Reading a Nanobody Interface on a DUF982 Protein, One Replacement at a Time

The surface in question asks a binder to do two things at once. Helices on the target offer greasy and aromatic side chains (A33, L36, W53, M56, I59), and right among them sit the acids E57 and E60. A loop near the start of the chain adds P3, D4 and L5, with backbone groups that can also hydrogen bond. A good binder has to cover the oily parts without leaving the charged and polar ones unsatisfied.

The target is a DUF982 domain-containing protein from the Rhizobium/Agrobacterium group, and the binder is a nanobody. The structures here are computed models, and every effect on binding is a computed interface score, not a laboratory result. Each variant is compared with the working design, meaning the best one so far. Residues are numbered sequentially along each chain, not by an antibody scheme.

Target sequence: MYPDLPVFIKPLEVEIDGIDQYRHAETAQDLAAMLLGGKWPKSAGGKFHTALWRSMEAIEWYVDADTARAAFVEAAHEVGMHVLPDDMAEIKKAS
Starting nanobody: QVQLVESGGGLVQAGGSLRLSCAASGSISSILSMGWYRQAPGKQRELVATINNLDGIKYADSVKGRFTISRDNAKNTVYLQMNSLKPEDTAVYYCRHLSIEGGKILYYWGQGTQVTVSS

Predicted structure:
Amino acid sequence: MYPDLPVFIKPLEVEIDGIDQYRHAETAQDLAAMLLGGKWPKSAGGKFHTALWRSMEAIEWYVDADTARAAFVEAAHEVGMHVLPDDMAEIKKAS
Amino acid sequence: QVQLVESGGGLVQAGGSLRLSCAASGSISSILSMGWYRQAPGKQRELVATINNLDGIKYADSVKGRFTISRDNAKNTVYLQMNSLKPEDTAVYYCRHLSIEGGKILYYWGQGTQVTVSS
């Protein structure tokens, strides 16, 4: 009945389109598309692999959307991207 | 433009085996995952097994140890080897591909193949 339904996460915006250029994500599908969409840095490492795995797991098996989101945030941090609202306190301190 | 065609279904006695195949025709640029679902009469469609582009494999608990998913990337084909079949495995089996195209996740479905396990 539900293989194509969106798997919602707590929304986020990730700095993937350049410095201070954020893109919105609200589903595990959005996370997977960003990881594989060609804009993700080639310097990605083990956190990228984990984020992709957890996102596909959430999409297919309807489990642990929060875990996929957390893994995505770690993957973004691994490549130097900020995530909102998660990094707001850190960004405020730097201003 | 992409068509998924399942084959290998049929009638088999309990304890027997079947091998399902799902071939993709047309152009699929980035396959993220391939999987098998099944739907028994009067029940909701359920996920049976998946294999993703990171070689990750998962099974539903009801088929673990009896079913094996595999793929042949050169043929864009996914397989489901079904051993030790039970009457409870009777269902229409559907192939599904998950791909990314133009920054979006796309879903492709086959038309299904009937598996009937007689007691």
């Amino acid at each position: 009945m539900y293989p194509d339904l969106p798997v919602f996460i707590k929304p986020l915006e990730v700095e993937i389109d350049g410095i201070d250029q954020y893109r919105h994500a609200e589903t595990a599908q959005d996370l997977a598309a960003m990881l594989l969409g060609g804009k993700w840095p080639k310097s990605a490492g083990g956190k990228f692999h984990t984020a992709l795995w957890r996102s596909m797991e959430a999409i297919e098996w309807y489990v642990d959307a929060d875990t996929a989101r957390a893994a995505f945030v770690e993957a973004a941090h691994e490549v130097g991207m900020h995530v909102l609202p998660d990094d707001m306190a850190e960004i405020k301190k730097a201003s | 433009q992409v068509q998924l065609v399942e084959s290998g279904g049929g009638l088999v006695q309990a304890g027997g085996s079947l091998r399902l195949s799902c071939a993709a025709s047309g152009s699929i640029s980035s396959i993220l995952s391939m999987g098998w679902y099944r739907q028994a009469p009067g029940k909701q469609r359920e996920l049976v097994a998946t294999i993703n582009n990171l070689d990750g494999i998962k099974y539903a608990d009801s088929v673990k140890g009896r079913f094996t998913i595999s793929r042949d990337n050169a043929k864009n084909t996914v397989y489901l080897q079904m051993n030790s079949l039970k009457p409870e495995d009777t269902a229409v089996y559907y192939c599904r591909h998950l791909s990314i195209e133009g920054g979006k996740i796309l879903y492709y479905w086959g038309q299904g193949t009937q598996v009937t396990v007689s007691s």

1. In what direction, if any, would N52→D/K58→R/I100→F move binding to the target? Upward, by prediction, so all three replacements are carried forward. N52 and K58 sit in CDR2, I100 in CDR3. D52 still packs on the target's M56. K58 pairs with E57, while R58 pairs with both E57 and E60 and also packs on Y62. F100 keeps I100's contact with A33 and adds L36. More charge pairing and more aromatic surface could both help, but the three arrive together, so none can take the credit alone.

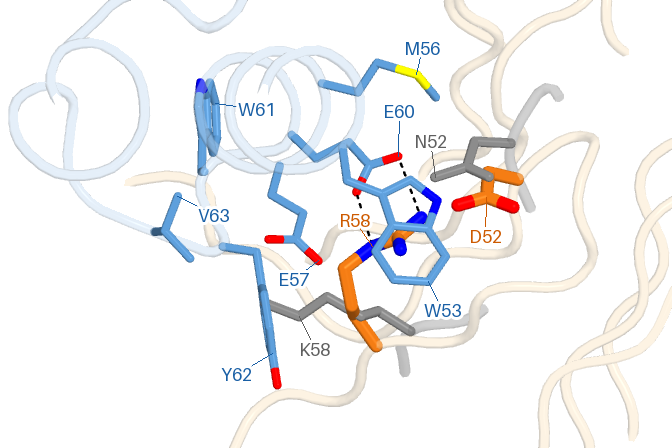
K58→R and N52→D beside target residues W53, M56, E57, E60, W61, Y62 and V63, with the old side chains gray, the new ones orange and the target's residues blue. Each close-up shows one of several predicted models, with close polar atoms joined by dashes; the discussion ignores those that don't recur across predictions.

2. What would you expect if Y107→Q, in CDR3, were applied to the working design? Expect stronger binding, by prediction; Q107 joins the working design. Y107 makes only marginal contact with the target's D4 and Q29. Q107 packs on P3 and its side chain hydrogen bonds to P3's backbone. The likely reason is polarity: an amide suits an exposed backbone group, and here it replaces a large ring that was gaining little.

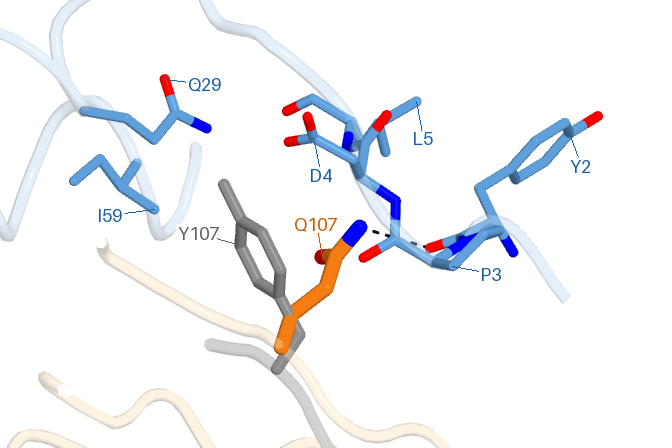
Y107→Q beside target residues Y2, P3, D4, L5, Q29 and I59.

3. Describe the binding consequence of the L32→E/T50→W/R58→I variant. Decline, and the model predicts a large one; the working design stays. L32 is in CDR1, the other two in CDR2. E32 keeps L36 but loses M56. W50 trades a hydrogen bond to the target's E60 for packing on M56. I58 packs on W53 but gives up the salt bridges to E57 and E60. The whole pose shifts as well. Losing a positive charge beside two acids is a plausible cost, though the variant can't say which replacement does the most harm.

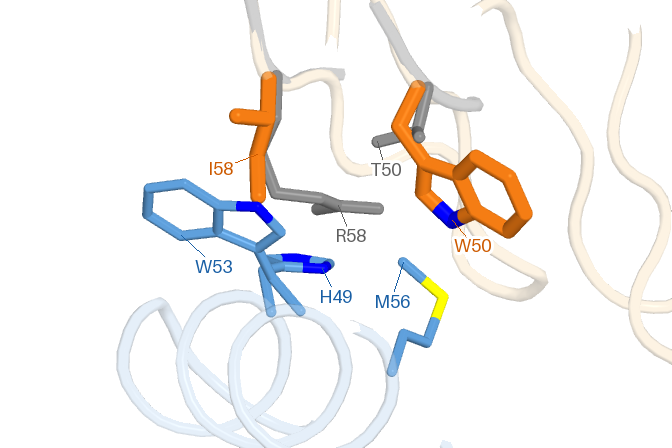
R58→I and T50→W near target residues H49, W53 and M56, with the old binder laid onto the new pose.

4. Which way, if any, would G56→N, in CDR2, move binding? Upward, the model predicts, and N56 is carried forward. G56 has no side chain and no steady contact with the target. N56 packs on the target's W53. The gain probably comes from giving this position a side chain that can cover part of the tryptophan.

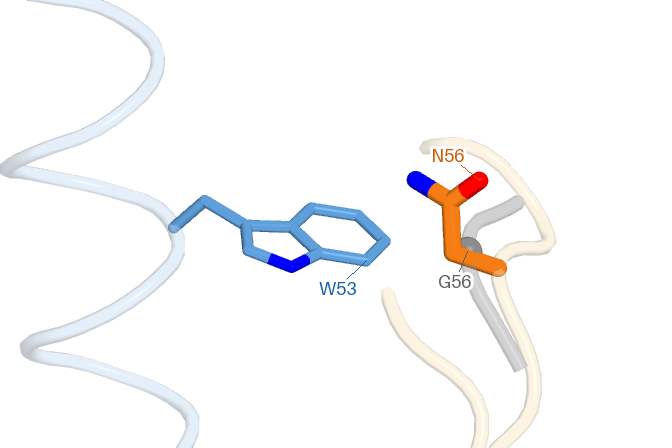
G56→N beside target residue W53.

5. What would you expect if Q107→Y put the tyrosine back in CDR3, now that the rest of the working design has changed? Expect much weaker binding, by prediction; Q107 stays. Y107 packs on the target's D4, Q29 and I59 and hydrogen bonds to Q29, which looks like a fuller set of contacts. What it lacks is Q107's hydrogen bond to the backbone of P3. That loss may matter more than the added ring contacts.

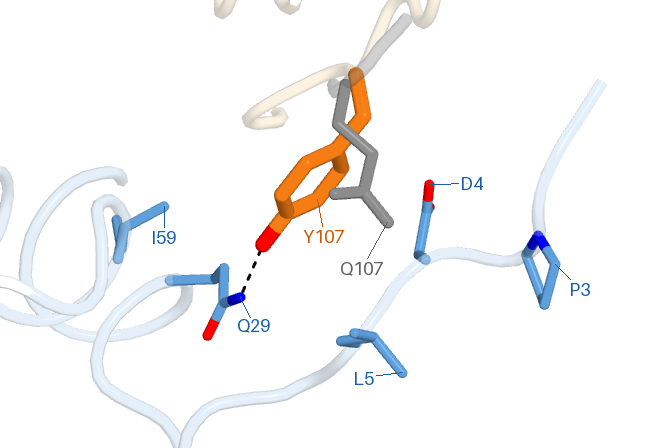
Q107→Y beside target residues P3, D4, L5, Q29 and I59.

6. How would you sum up the effect of D52→I, in CDR2, on binding? Decline, predicted to be large, so D52 is kept. This one is a puzzle. D52 has no steady contact with the target in the working design, while I52 packs on W53 and M56. Elsewhere, R58 stops packing on E57, and Y37 swaps its packing on E60 for a hydrogen bond. The contacts don't fully explain so large a drop, but they do show that extra greasy contact isn't automatically a gain.

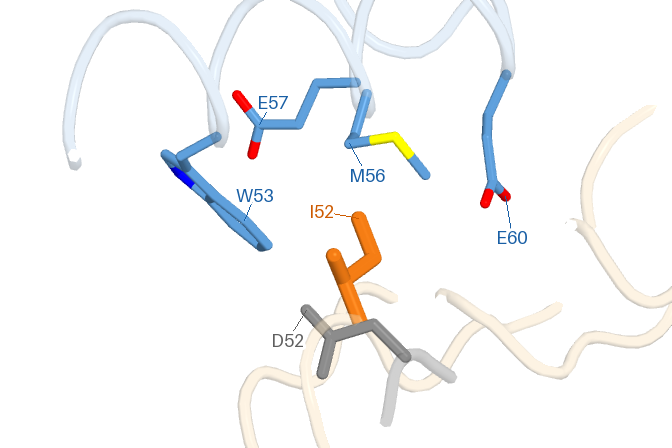
D52→I beside target residues W53, M56, E57 and E60.

7. Would L98→I, in CDR3, push binding up, down or nowhere? Nowhere much: the prediction is about the same, and the working design keeps L98. Both side chains pack on the target's M56 and I59. They are equally greasy and the same size, differing only in where they branch, which probably explains the tie. The binder's L32 does lose its contact with L36, without a clear penalty.

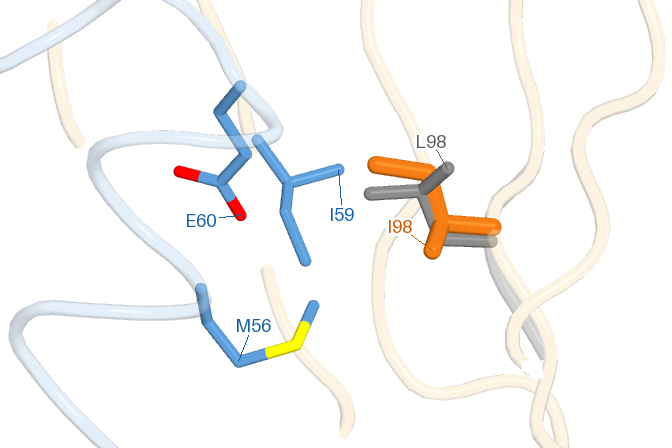
L98→I beside target residues M56, I59 and E60.

8. Suppose F100→L, in CDR3, is tested against the target: what should you expect? Much weaker binding, the model says, so F100 remains. F100 packs on both A33 and L36 of the target. L100 reaches only L36, and the binder's L32 loses L36 too. Leucine is greasy but smaller and not aromatic, so it probably leaves part of this oily patch uncovered.

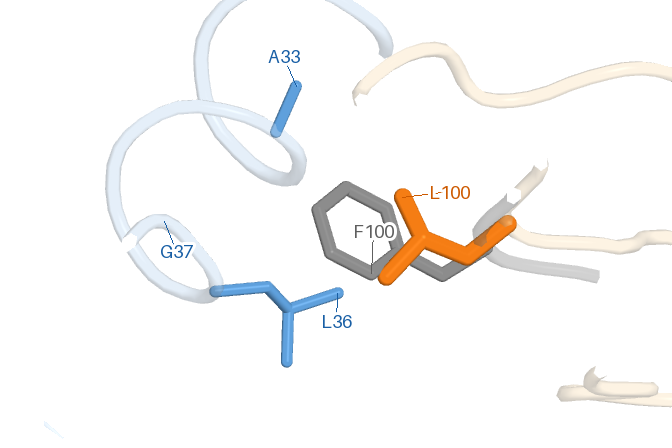
F100→L beside target residues A33, L36 and G37.

9. What does R96→K, in CDR3, do to binding? Decline, by prediction, and R96 stays. Both side chains carry a positive charge, and both hydrogen bond to the backbone of the target's I59. The differences lie nearby, where the binder's L32 and L98 each lose contact with M56. The contacts at position 96 itself don't explain the result. It suggests only that a positive charge is not enough here.

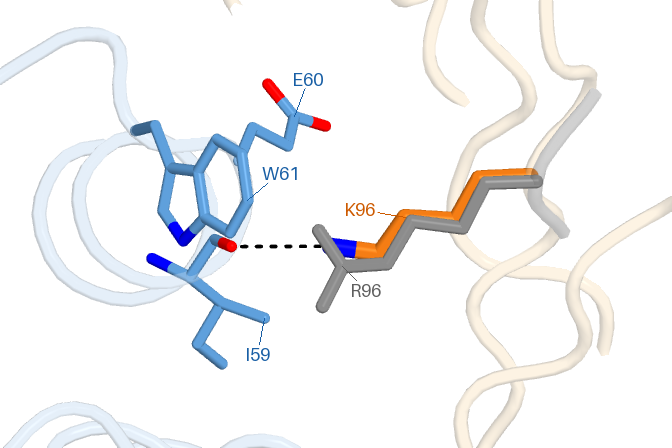
R96→K beside target residues I59, E60 and W61.

10. In what direction would L32→P, in CDR1, take binding? Sharply downward, by prediction, and L32 is kept. L32 packs on the target's L36 and M56. For P32 the model settles on no dependable placement, so its contacts can't be read. Proline is more rigid than leucine and may not suit this loop, but that is only a guess.

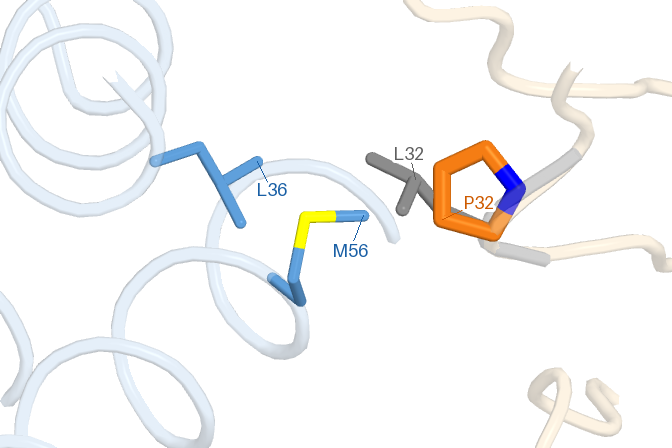
L32→P near target residues L36 and M56, with the variant laid onto the earlier design's pose.

11. What would you expect from T50→Y, in CDR2? Much weaker binding, according to the model; T50 stays. T50 is small, and it both packs on the target's E60 and hydrogen bonds to it. Y50 keeps the packing but loses the hydrogen bond. Y37 and R96 gain polar contacts with E60, while R58 no longer packs on E57. The likeliest problem is size, with a bulky ring disturbing a crowded spot around E60.

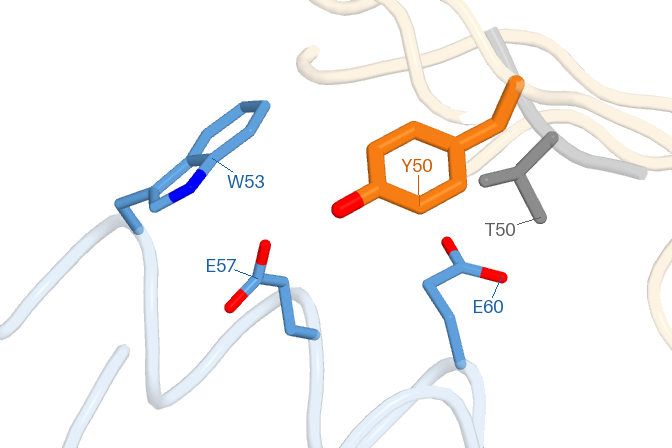
T50→Y beside target residues W53, E57 and E60.

12. A verdict on the consequence of Q107→L, in CDR3? Decline, as predicted, so Q107 holds its place. L107 still packs on the target's D4, but the hydrogen bond to P3's backbone is gone. That fits the chemistry, since leucine's side chain has nothing to hydrogen bond with. L32 also loses its contact with M56.

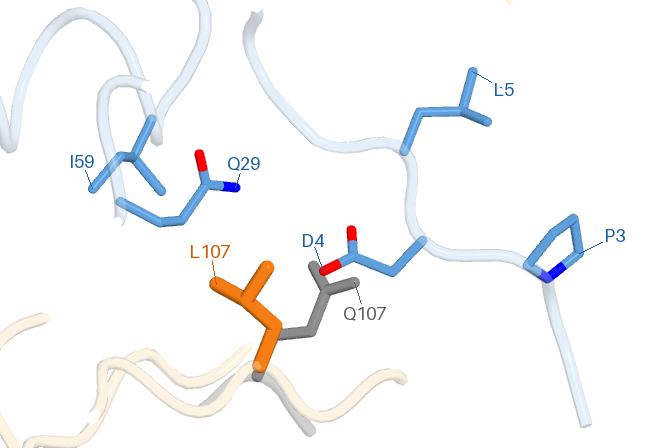
Q107→L beside target residues P3, D4, L5, Q29 and I59.

13. Which way does R96→E, in CDR3, move binding? Downward, and by a lot in the prediction; R96 is retained. The replacement reverses the charge. R96's hydrogen bond to the backbone of I59 disappears, and E96 sits close to the target's E60, also negative. Repulsion between like charges is the probable cause. T50 loses its hydrogen bond to E60 as well.

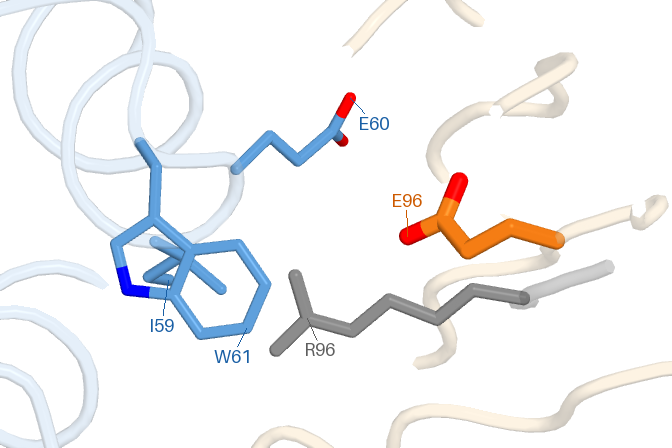
R96→E beside target residues I59, E60 and W61.

14. What if T50→Y/I105→W/Q107→R were applied together, one replacement in CDR2 and two in CDR3? Expect much weaker binding, the model predicts; the working design is unchanged. In that design T50 hydrogen bonds to the target's E60, I105 packs on Q29 and A32, and Q107 holds P3's backbone. None of the three new side chains gets a trustworthy position. T50→Y was already predicted to be very costly alone, so this variant says little about W105 or R107.

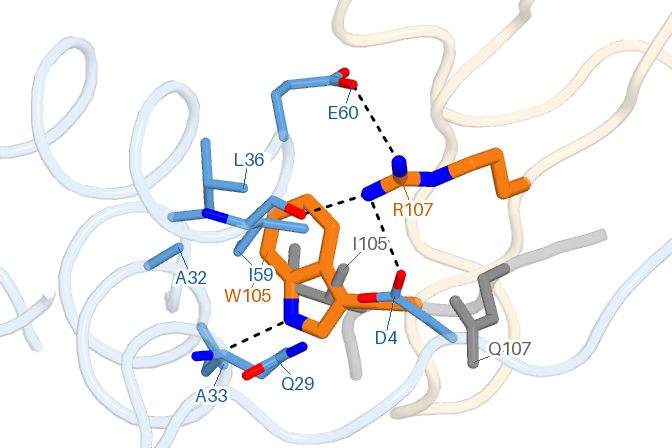
I105→W and Q107→R near target residues D4, Q29, A32, A33, L36, I59 and E60.

15. Can one word describe what S33→N, in CDR1, does? Decline, by prediction, and S33 stays. S33 hydrogen bonds to the target's E60. N33 does too, and also packs on it, so on contacts alone it should be no worse. Nothing listed explains the drop. The larger side chain may fit less comfortably, but that is a tentative reading.

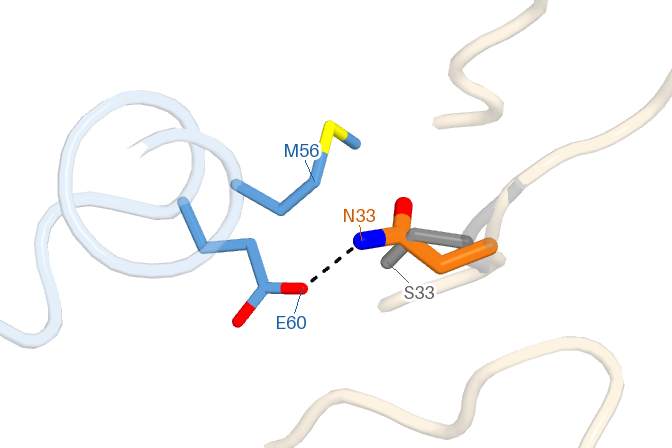
S33→N beside target residues M56 and E60.

16. Up, down or level for N56→V, in CDR2? Down, the model predicts, so N56 is kept. Both side chains pack on the target's W53, so that contact can't be the difference. Valine, however, is not polar. Around it, T50 moves its hydrogen bonding from E60 to Y62, and L98 loses M56. Asparagine's polarity may suit this spot better.

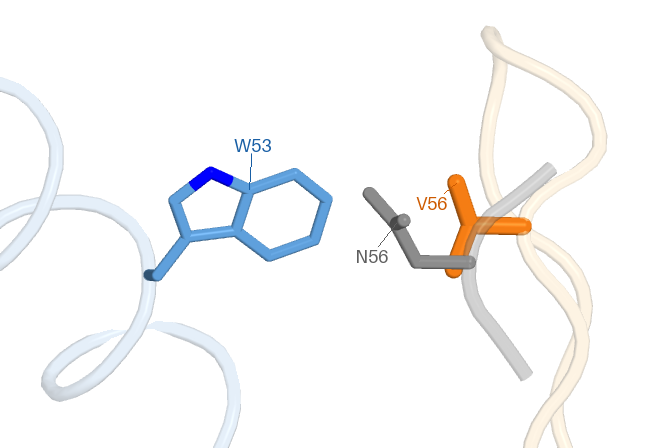
N56→V beside target residue W53.

17. What should happen if Q107→F goes into CDR3? Much weaker binding is the prediction, and Q107 remains. F107 packs on the target's P3, D4 and I59, a broader spread than Q107 has. But it cannot replace the hydrogen bond to P3's backbone, and Y37 lets go of E60. As with tyrosine and leucine here, the missing hydrogen bond is the likely cost.

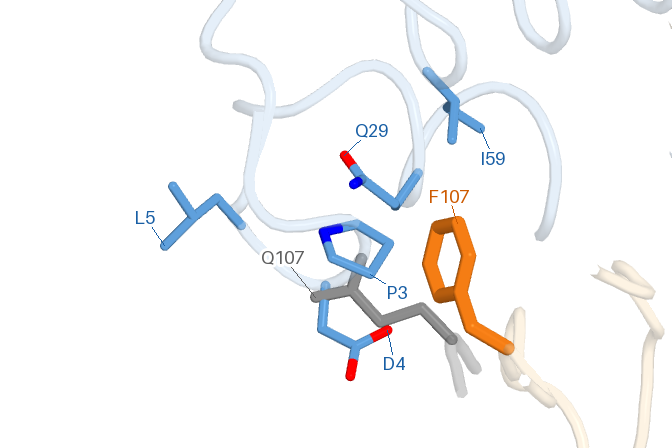
Q107→F beside target residues P3, D4, L5, Q29 and I59.

18. And the consequence of L32→D/N56→G/G103→A, spanning CDR1, CDR2 and CDR3? Decline, a large one by prediction, so the working design stands. L32 packs on the target's L36 and M56, N56 packs on W53, and G103 makes little contact. None of the replacements is placed reliably. An acid in a greasy spot is a plausible handicap, and N56→G undoes an earlier predicted gain, but the shares can't be separated.

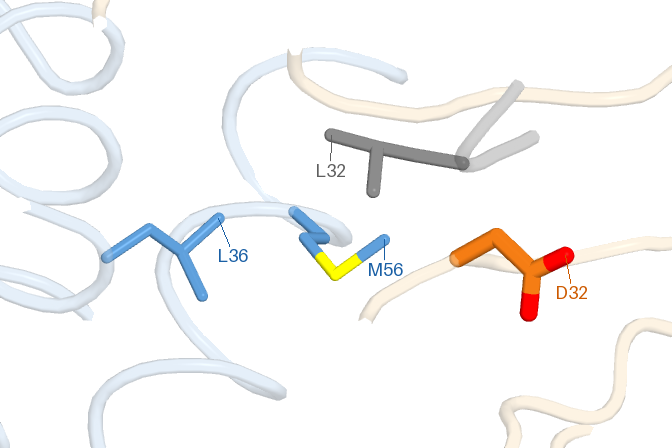
L32→D near target residues L36 and M56.

The best design overall is therefore the one reached with G56→N. It carries D52, N56, R58, F100 and Q107, and is predicted to bind far better than the starting nanobody.

Final nanobody: QVQLVESGGGLVQAGGSLRLSCAASGSISSILSMGWYRQAPGKQRELVATIDNLDNIRYADSVKGRFTISRDNAKNTVYLQMNSLKPEDTAVYYCRHLSFEGGKILQYWGQGTQVTVSS

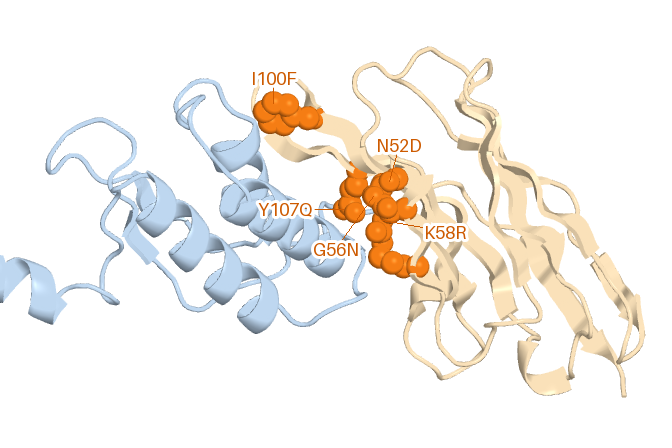
The whole final complex, with the target pale blue, the binder pale orange and the side chains that differ from the start shown as orange spheres.

What does this target want from a binder? The predictions favor a greasy center with carefully placed polar contacts around it.

For the oily helices, they favor a large aromatic at 100, where F100 covers A33 and L36 and leucine falls well short. Position 98 accepts leucine or isoleucine against M56 and I59. Position 32 seems to want leucine: proline is predicted to be very costly, while the acids were tried only alongside other replacements. I105 packs on Q29 and A32, and its one alternative came in a group.

Around E57 and E60, they favor positive charge and small polar side chains. R58 reaches both acids, though its advantage over lysine was never tested alone. R96 is preferred to lysine, and far more so to glutamate. T50 and S33 both hydrogen bond to E60, and larger side chains there are predicted to do worse.

At the edges, Q107 is favored for its hydrogen bond to P3's backbone, which tyrosine, leucine and phenylalanine all lose. N56 is favored over glycine and valine beside W53. D52 is strongly preferred to isoleucine, for reasons the contacts leave open.

What to avoid is a negative charge at 96, bulk at 50, and greasy side chains at 52 or 107 added just to gain contact. On this surface, more contact often fails to mean better predicted binding.